The starting design is a 93-residue minibinder modelled against an AMP-dependent synthetase/ligase domain-containing protein from Noctuidae. All structures and binding outcomes here are predicted, not measured.

Target: MEVRDRPLGHLFFEHMLNRPNAICQIDAATGKSETNASVLSRSIRLARCLRQFGAKPGDVLALNGKNHLDLHIPYYAALLNGMPIVGVDPMLKFEEIKKLFKLTTPKIAFCQCEHFTEAVAELGLDTRIVTFTDGKYSMENFIREFDEKDRKEFR

Starting design: SSDDDEDVRELAEIIVEYLRRMMDRIDSDSIVRFLREYAYVRSVSENGNLLIILAIYKNNLIQIMVAYGGGNAILFLTPIPVSEEELRRIMRR

Predicted structure:
């Protein structure tokens, strides 16, 4: 089947390029939407930052958070980089989160706030924590850090 | 083209209306059962709070992703480009 002969991520991004103004995502509560062009641009930029951070194909990206329009950007970035994705149910209890992280050993985790840092520390993991909320560990600061590093390294 | 984009938007509106009605009681089985009333569901997978459905709606092969929980849901729709011949082959089953 043609879909199986090509990576699904490649087919999705090909569509986003061909239909830049079409709807990509909708927040059910607010009705706010985002186009393919916007999602693709943000996803490519994050994918680049992940590679500069040191993520390799096969490294696990954990994804957790309340639902908003930023939530799936790491999902598409992981597809671009060949990173397996682990969705972490926001209702999981701390012990369940620890078991999942022990099993999957994520390279990086995108989450609503930094509440997973204790689990990472208890398990002795090197998992990078990135938050969707503002602050020290925010996705915005992660992107800023590795965008600047990338530019410096290519002088 | 513009007709395909309208069909995808139409499906999005159908799903969003369902999600709004059921937001505090959403589960994956209920979403899939609802979607089967409007579309041919080819596959379903779940990864934590991410429900991923591959479905055909009005001759469009679409990846439908629903992130749900915490009193909200985010709907993604990503059409997959396939030929009409490929689509007919898939639908013959």
């Amino acid at each position: 089947m043609e879909v199986r002969d090509r990576p699904l991520g490649h087919l999705f991004f090909e569509h986003m390029l061909n239909r830049p103004n079409a709807i990509c995502q909708i927040d059910a509560a607010t009705g706010k939407s985002e186009t393919n062009a916007s999602v693709l641009s943000r996803s490519i930029r994050l994918a680049r930052c992940l590679r500069q951070f040191g993520a390799k194909p096969g490294d696990v990206l954990a994804l957790n958070g309340k639902n908003h329009l930023d939530l799936h950007i790491p999902y598409y970035a992981a597809l671009l980089n060949g990173m397996p994705i682990v969705g972490v149910d926001p209702m999981l209890k701390f012990e369940e989160i620890k078991k999942l992280f022990k099993l999957t050993t994520p390279k990086i985790a995108f989450c609503q706030c930094e509440h997973f840092t204790e689990a990472v520390a208890e398990l002795g993991l090197d998992t990078r924590i990135v938050t969707f909320t503002d602050g020290k560990y925010s996705m915005e600061n992660f992107i800023r850090e590795f965008d600047e590093k990338d530019r410096k390294e290519f002088r | 083209s513009s007709d395909d984009d309208e069909d995808v938007r139409e499906l999005a509106e159908i799903i969003v209306e369902y999600l709004r009605r059921m937001m505090d009681r959403i589960d994956s089985d209920s979403i899939v059962r609802f979607l089967r009333e409007y579309a041919y569901v080819r596959s379903v997978s779940e990864n934590g709070n991410l429900l991923i459905i591959l479905a055909i709606y009005k001759n469009n092969l679409i990846q439908i992703m629903v992130a749900y929980g915490g009193g909200n849901a985010i709907l993604f729709l990503t059409p997959i480009p396939v030929s009409e011949e490929e689509l007919r082959r898939i639908m013959r089953r």

The binder's fourth strand pairs, backbone to backbone, with target C24, I26 and A28. Its side chains I74, F76 and T78, together with binder M65, cover target F12, H72, Y75 and Y76. The binder's first helix lies along target I23 to A29, and its loops reach target N67 and P90. Each mutant is built on the incumbent, the best design so far, and compared with it.

## Position 69

The variant with G to Q at position 69 shows reduced predicted binding. The glycine's backbone hydrogen-bonds to target N67, whereas the mutant cannot be placed reliably. This loop may need glycine's flexibility or small size.

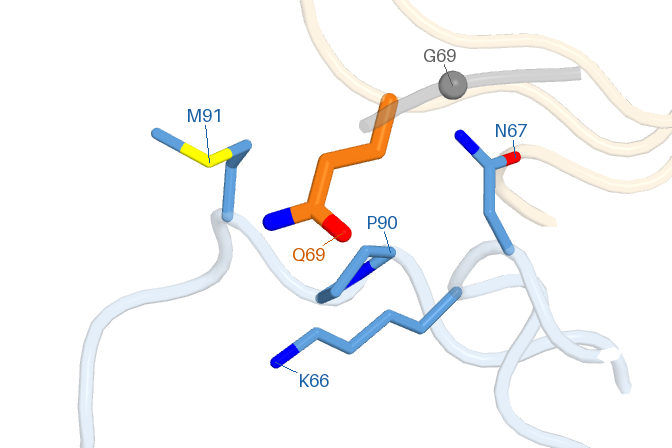
G to Q at position 69, with the old residue gray, the new one orange, and target K66, N67, P90 and M91 blue. These views use one predicted model apiece and draw its polar contacts as dashes; only those that persist from model to model count as bonds in the text.

## Positions 61 and 76

L to M at position 61 with F to E at position 76 is predicted to be affinity-reducing. Binder L61 has no lasting contact, while F76 rests against target C24, Q25, H72 and Y76. Burying a charge there could be costly, but the mutant's pose is uncertain and neither edit is isolated.

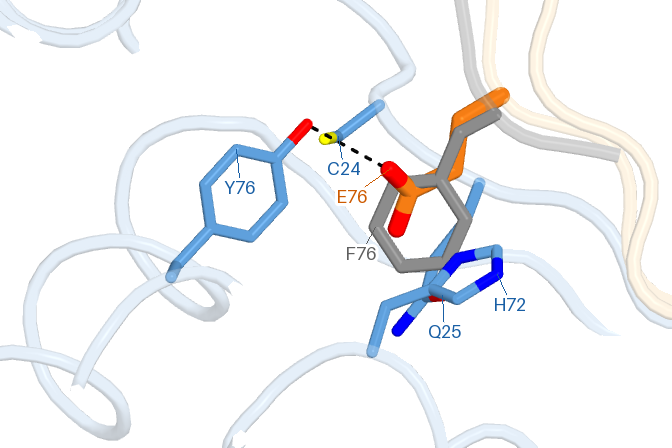
F to E at position 76, beside target C24, Q25, H72 and Y76.

## Positions 1 and 89

S to D at position 1 with R to H at position 89 produces looser modelled binding. In the incumbent, the S1 backbone bonds to target R19, and R89 forms a salt bridge with target E2. Losing that charge pair may matter, though no dependable pose confirms it.

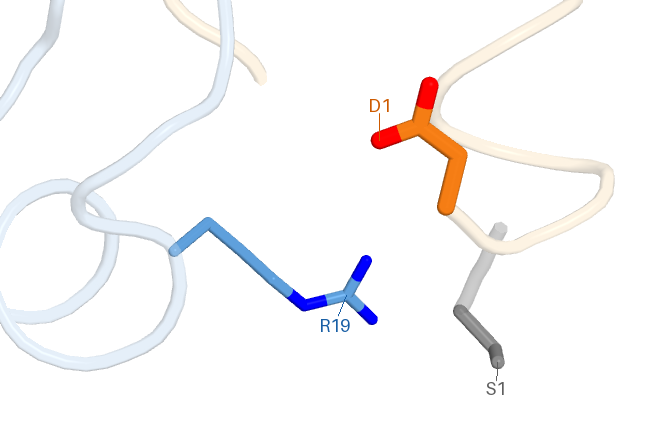
S to D at position 1, overlaid on the earlier pose near target R19.

## Positions 20 and 82

R to L at position 20 with V to A at position 82 is expected to lower affinity. Binder R20 donates a hydrogen bond to the backbone of target A28, while binder V82 has no stable partner. The new pose is unresolved, but a leucine side chain cannot supply that bond.

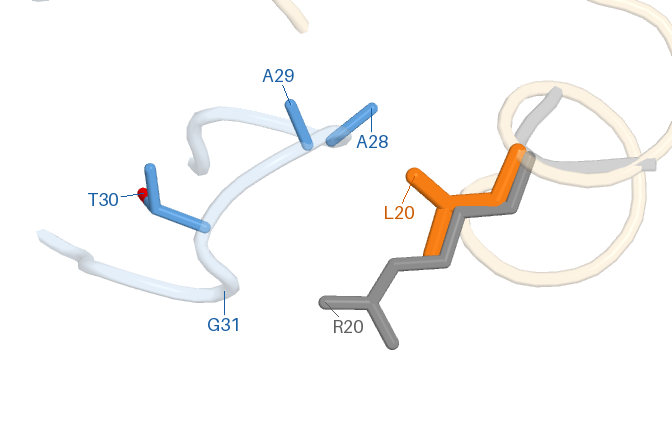
R to L at position 20, overlaid on the earlier pose near target A28 to G31.

## Positions 1 and 76

The mutant with S to Q at position 1 and F to H at position 76 shows roughly unchanged predicted binding and is not kept. Histidine's ring might stand in for phenylalanine's against target H72 and Y76, but the placement is too uncertain to tell.

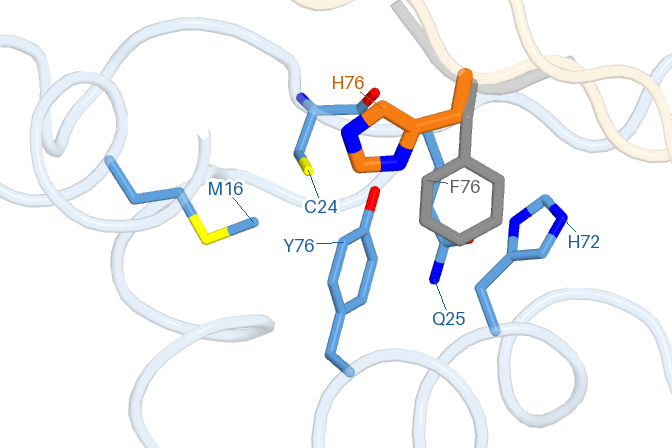
F to H at position 76, among target M16, C24, Q25, H72 and Y76.

## Positions 69 and 76

G to A at position 69 with F to L at position 76 is computed to be affinity-reducing. The mutant replaces both the glycine beside target N67 and the ring against target H72. Without a trustworthy pose, contacts cannot apportion the loss. The starting design remains the incumbent.

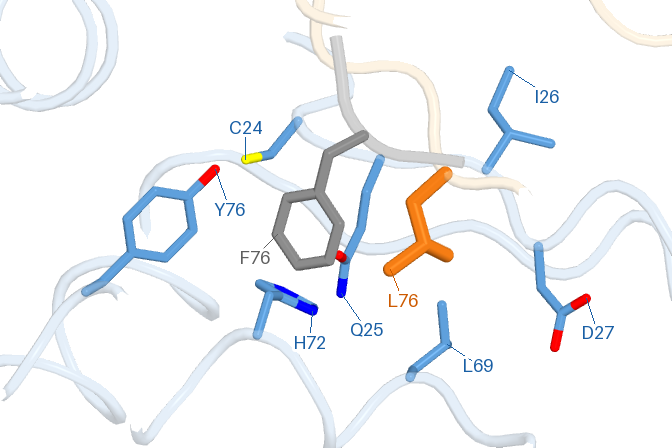
F to L at position 76, with target C24 to D27, H72 and Y76.

## Positions 67 and 78

A to S at position 67 with T to I at position 78 produces much tighter predicted binding, and both edits are carried forward. Where alanine only grazed the target, serine hydrogen-bonds to target N67. Threonine touched target F12 and bonded to target Y76; isoleucine gives up that bond and nestles against target L11, F12 and H15, a largely nonpolar patch that plausibly prefers it.

The binder also shifts: its M65 reaches target L8, while its N47 loses bonds to the target backbone. Neither edit can take the credit alone.

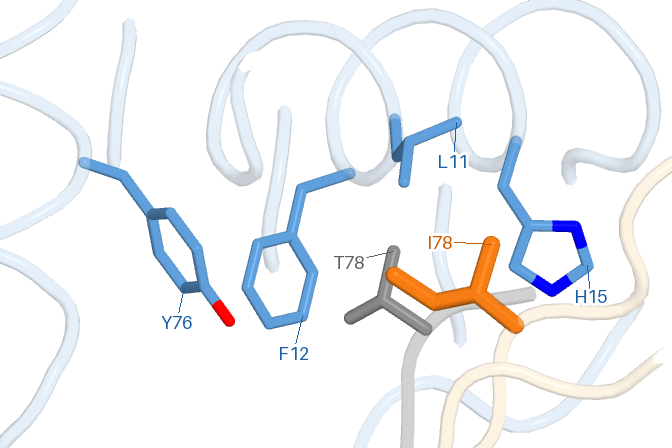
T to I at position 78, with target L11, F12, H15 and Y76.

## Positions 19 and 54

L to F at position 19 with L to A at position 54 is expected to lower affinity sharply. The leucines touch target A28 and V3, respectively, and the mutant has no reliable placement. Adding bulk to the helix while removing it from the sheet may disturb the binder's own packing.

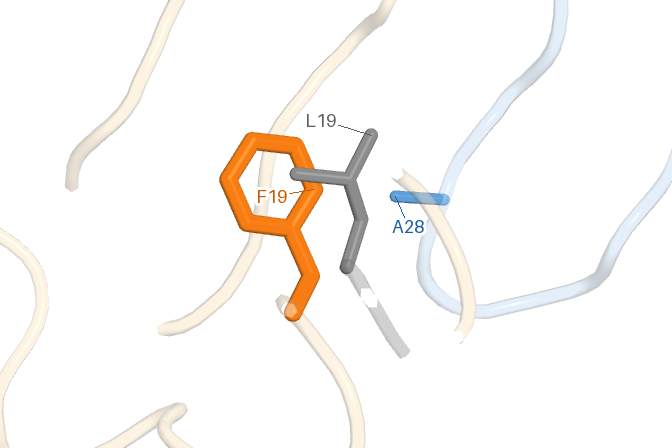
L to F at position 19, beside target A28.

## Position 68

The variant with Y to T at position 68 shows greatly reduced predicted binding. Tyrosine only brushes target N67, and threonine gains a backbone hydrogen bond there. However, binder M65 loses target L8, and binder I78 loses target L11. The tyrosine may support these nonpolar contacts indirectly.

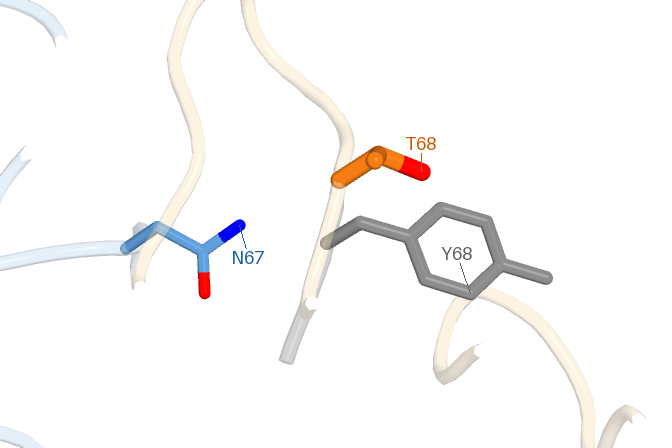
Y to T at position 68, beside target N67.

## Position 76

F to S at position 76 is predicted to be affinity-enhancing and joins the incumbent. The ring lay against target F12, Q25 and H72; serine instead hydrogen-bonds to target H72 and Y76. The pose moves, restoring bonds from binder N47 to the backbone of target I85 and G87, while binder S67 releases target N67.

A small hydroxyl-bearing side chain may suit the polar groups of these target rings and let the sheet settle. Glutamate, histidine and leucine, all larger, brought no predicted gain, though each came with another edit on an earlier design.

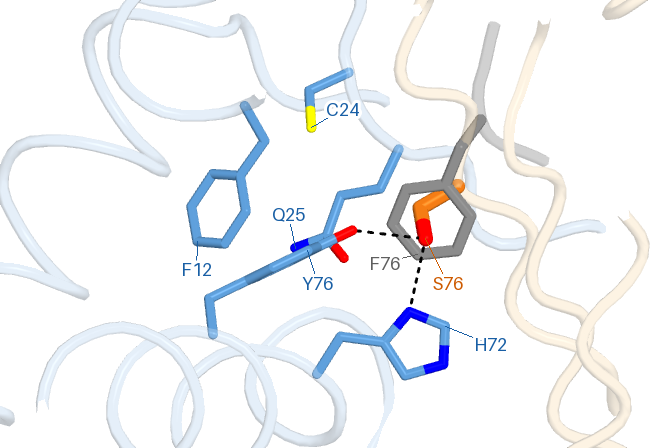
F to S at position 76, among target F12, C24, Q25, H72 and Y76.

## Position 74

I to V at position 74 produces about equivalent modelled binding, so isoleucine stays. Both touch target H68 and H72, with valine trading target D27 for N67. Either branched nonpolar side chain seems adequate.

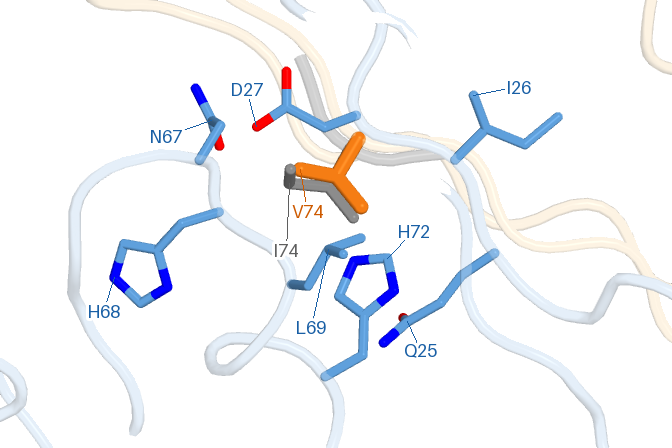
I to V at position 74, with target D27, N67, H68 and H72.

## Positions 65 and 74

M to I at position 65 with I to H at position 74 is expected to lower affinity greatly. Binder I65 keeps target H72 and Y75 but misses Y76. Binder H74 adds a bond to the backbone of target H68, yet leaves target D27. Lost methionine reach or a partly buried polar ring could outweigh the new bond.

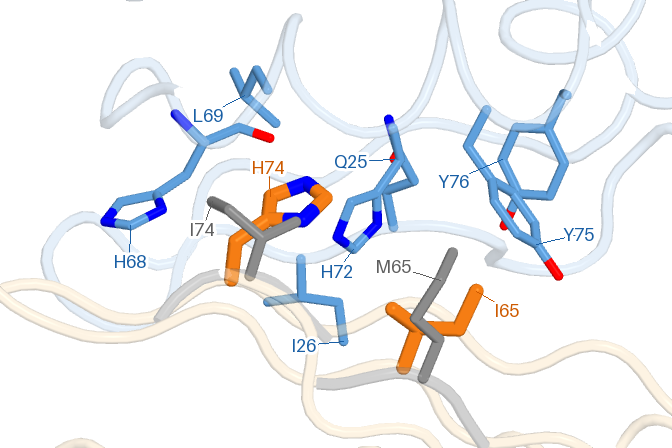
M to I at position 65 and I to H at position 74, with target H68, H72, Y75 and Y76.

## Positions 82 and 86

The mutant with V to R at position 82 and E to G at position 86 shows essentially unchanged predicted binding and is set aside. Valine's contact with target V3 disappears, as does glutamate's faint touch on target V3 and R4. This edge appears to contribute little.

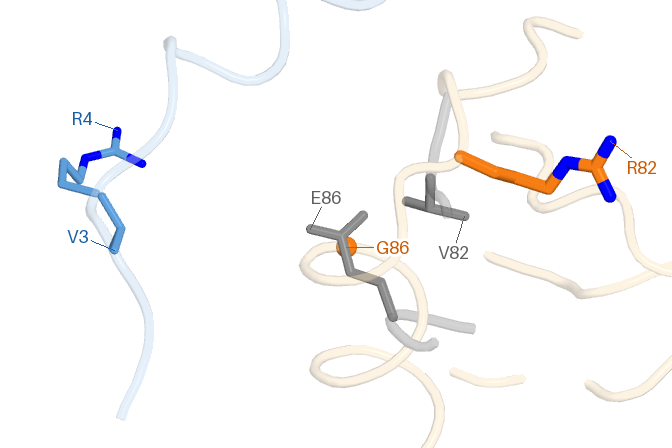
V to R at position 82 and E to G at position 86, near target V3 and R4.

## Positions 49 and 77

N to Q at position 49 with L to I at position 77 is computed to be affinity-enhancing, and both edits are kept. Glutamine retains asparagine's contact with target P90 and adds hydrogen bonds to target N67 and the G65 backbone. Position 77 keeps its backbone pairing with target C24, and binder L50 gains contact with target Y75. Glutamine's extra reach is a plausible cause, although it is not tested alone.

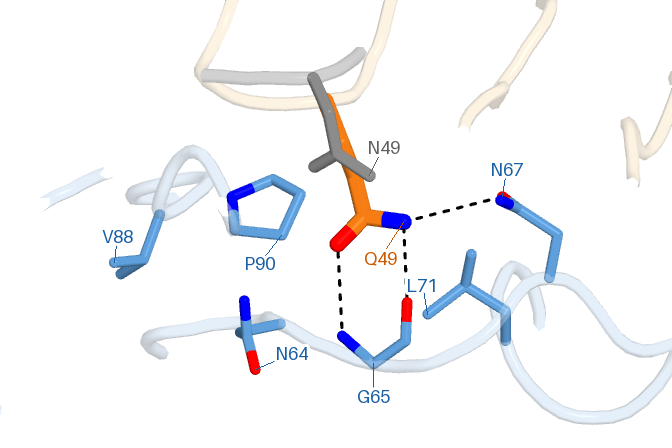
N to Q at position 49, with target G65, N67 and P90.

## Positions 12 and 75

A to L at position 12 with L to E at position 75 produces looser predicted binding. The new leucine covers target I23 and I26, where alanine scarcely reached I26. Position 75 keeps its backbone pairing with target I26, but binder V16 loses target A28. A charge beside this nonpolar stretch may cost more than the added packing returns.

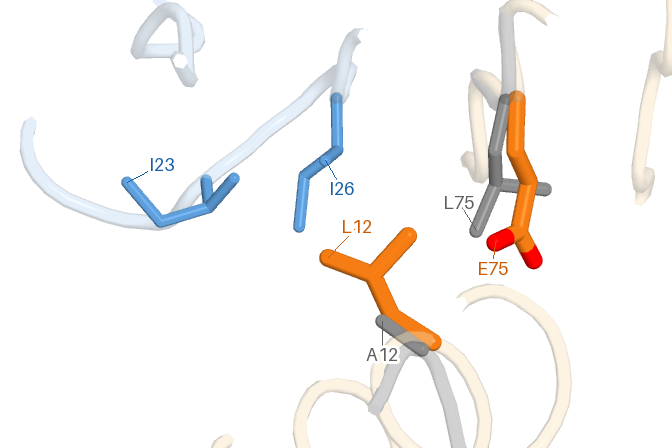
A to L at position 12 and L to E at position 75, beside target I23 and I26.

## Positions 49 and 80

Q to T at position 49 with I to R at position 80 is expected to lower affinity. Threonine touches target D89 but forfeits the bonds to target G65 and N67. Isoleucine lay on target L8 and L11; arginine brings a charge toward target L11 and F12. Either shorter reach or mismatched polarity could be responsible.

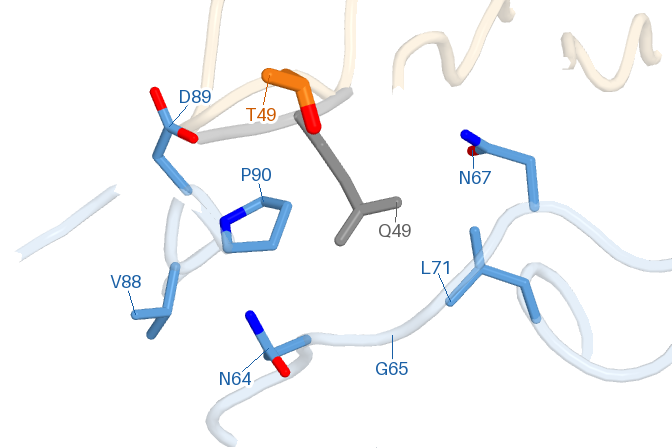
Q to T at position 49, with target G65, N67, D89 and P90.

## Positions 5 and 19

The variant with D to E at position 5 and L to Q at position 19 shows reduced predicted binding. Glutamate preserves the salt bridge to target R19, and glutamine meets target A28 more fully than leucine did, so local contacts do not explain the decline. Farther away, binder Q49 and G69 lose their bonds to target N67, which may contribute.

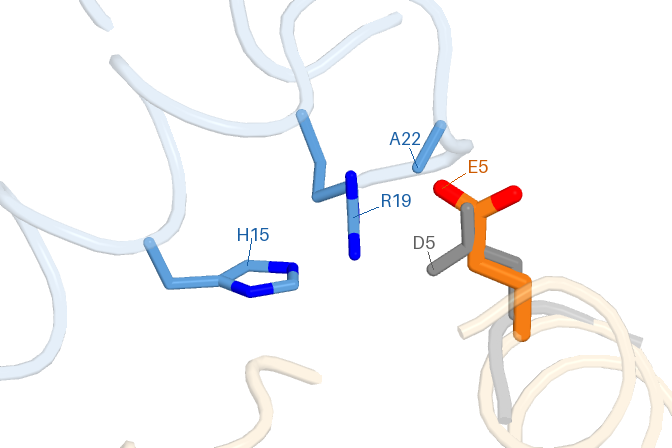
D to E at position 5, near target H15, R19 and A22.

## What this target wants

The best design has far better predicted binding than the start and a confidently modelled interface. It carries N to Q at position 49, A to S at position 67, F to S at position 76, L to I at position 77 and T to I at position 78.

Final design: SSDDDEDVRELAEIIVEYLRRMMDRIDSDSIVRFLREYAYVRSVSENGQLLIILAIYKNNLIQIMVSYGGGNAILSIIPIPVSEEELRRIMRR

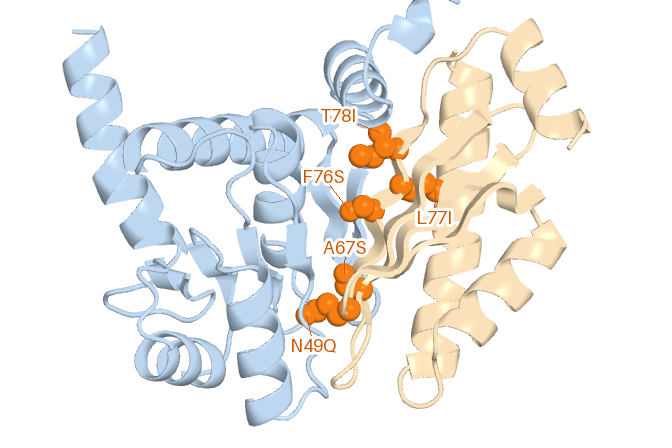
The final complex, with the target pale blue, the binder pale orange and side chains that differ from the start as orange spheres.

The predictions favor a binder strand whose positions 73, 75 and 77 pair with the target backbone, with side chains matched to the surface beside it. Position 74 suits isoleucine or valine. Position 76 suits a small polar serine, which in the final model bonds to target Q25, H72 and Y76, and position 78 suits a nonpolar isoleucine against target F12. Around this strand, the favored design has methionine at 65 spanning target H72, Y75 and Y76, serine at 67 now bonding to target H72, and glutamine at 49 reaching target G65 and N67.

The predictions also favor keeping binder G69 and Y68. More tentatively, because these edits came in pairs, they argue against charges at 75, 76 and 80, histidine at 74, and replacing binder L19, R20 or L54. An added hydrogen bond is no guarantee of a predicted gain when packing is lost elsewhere.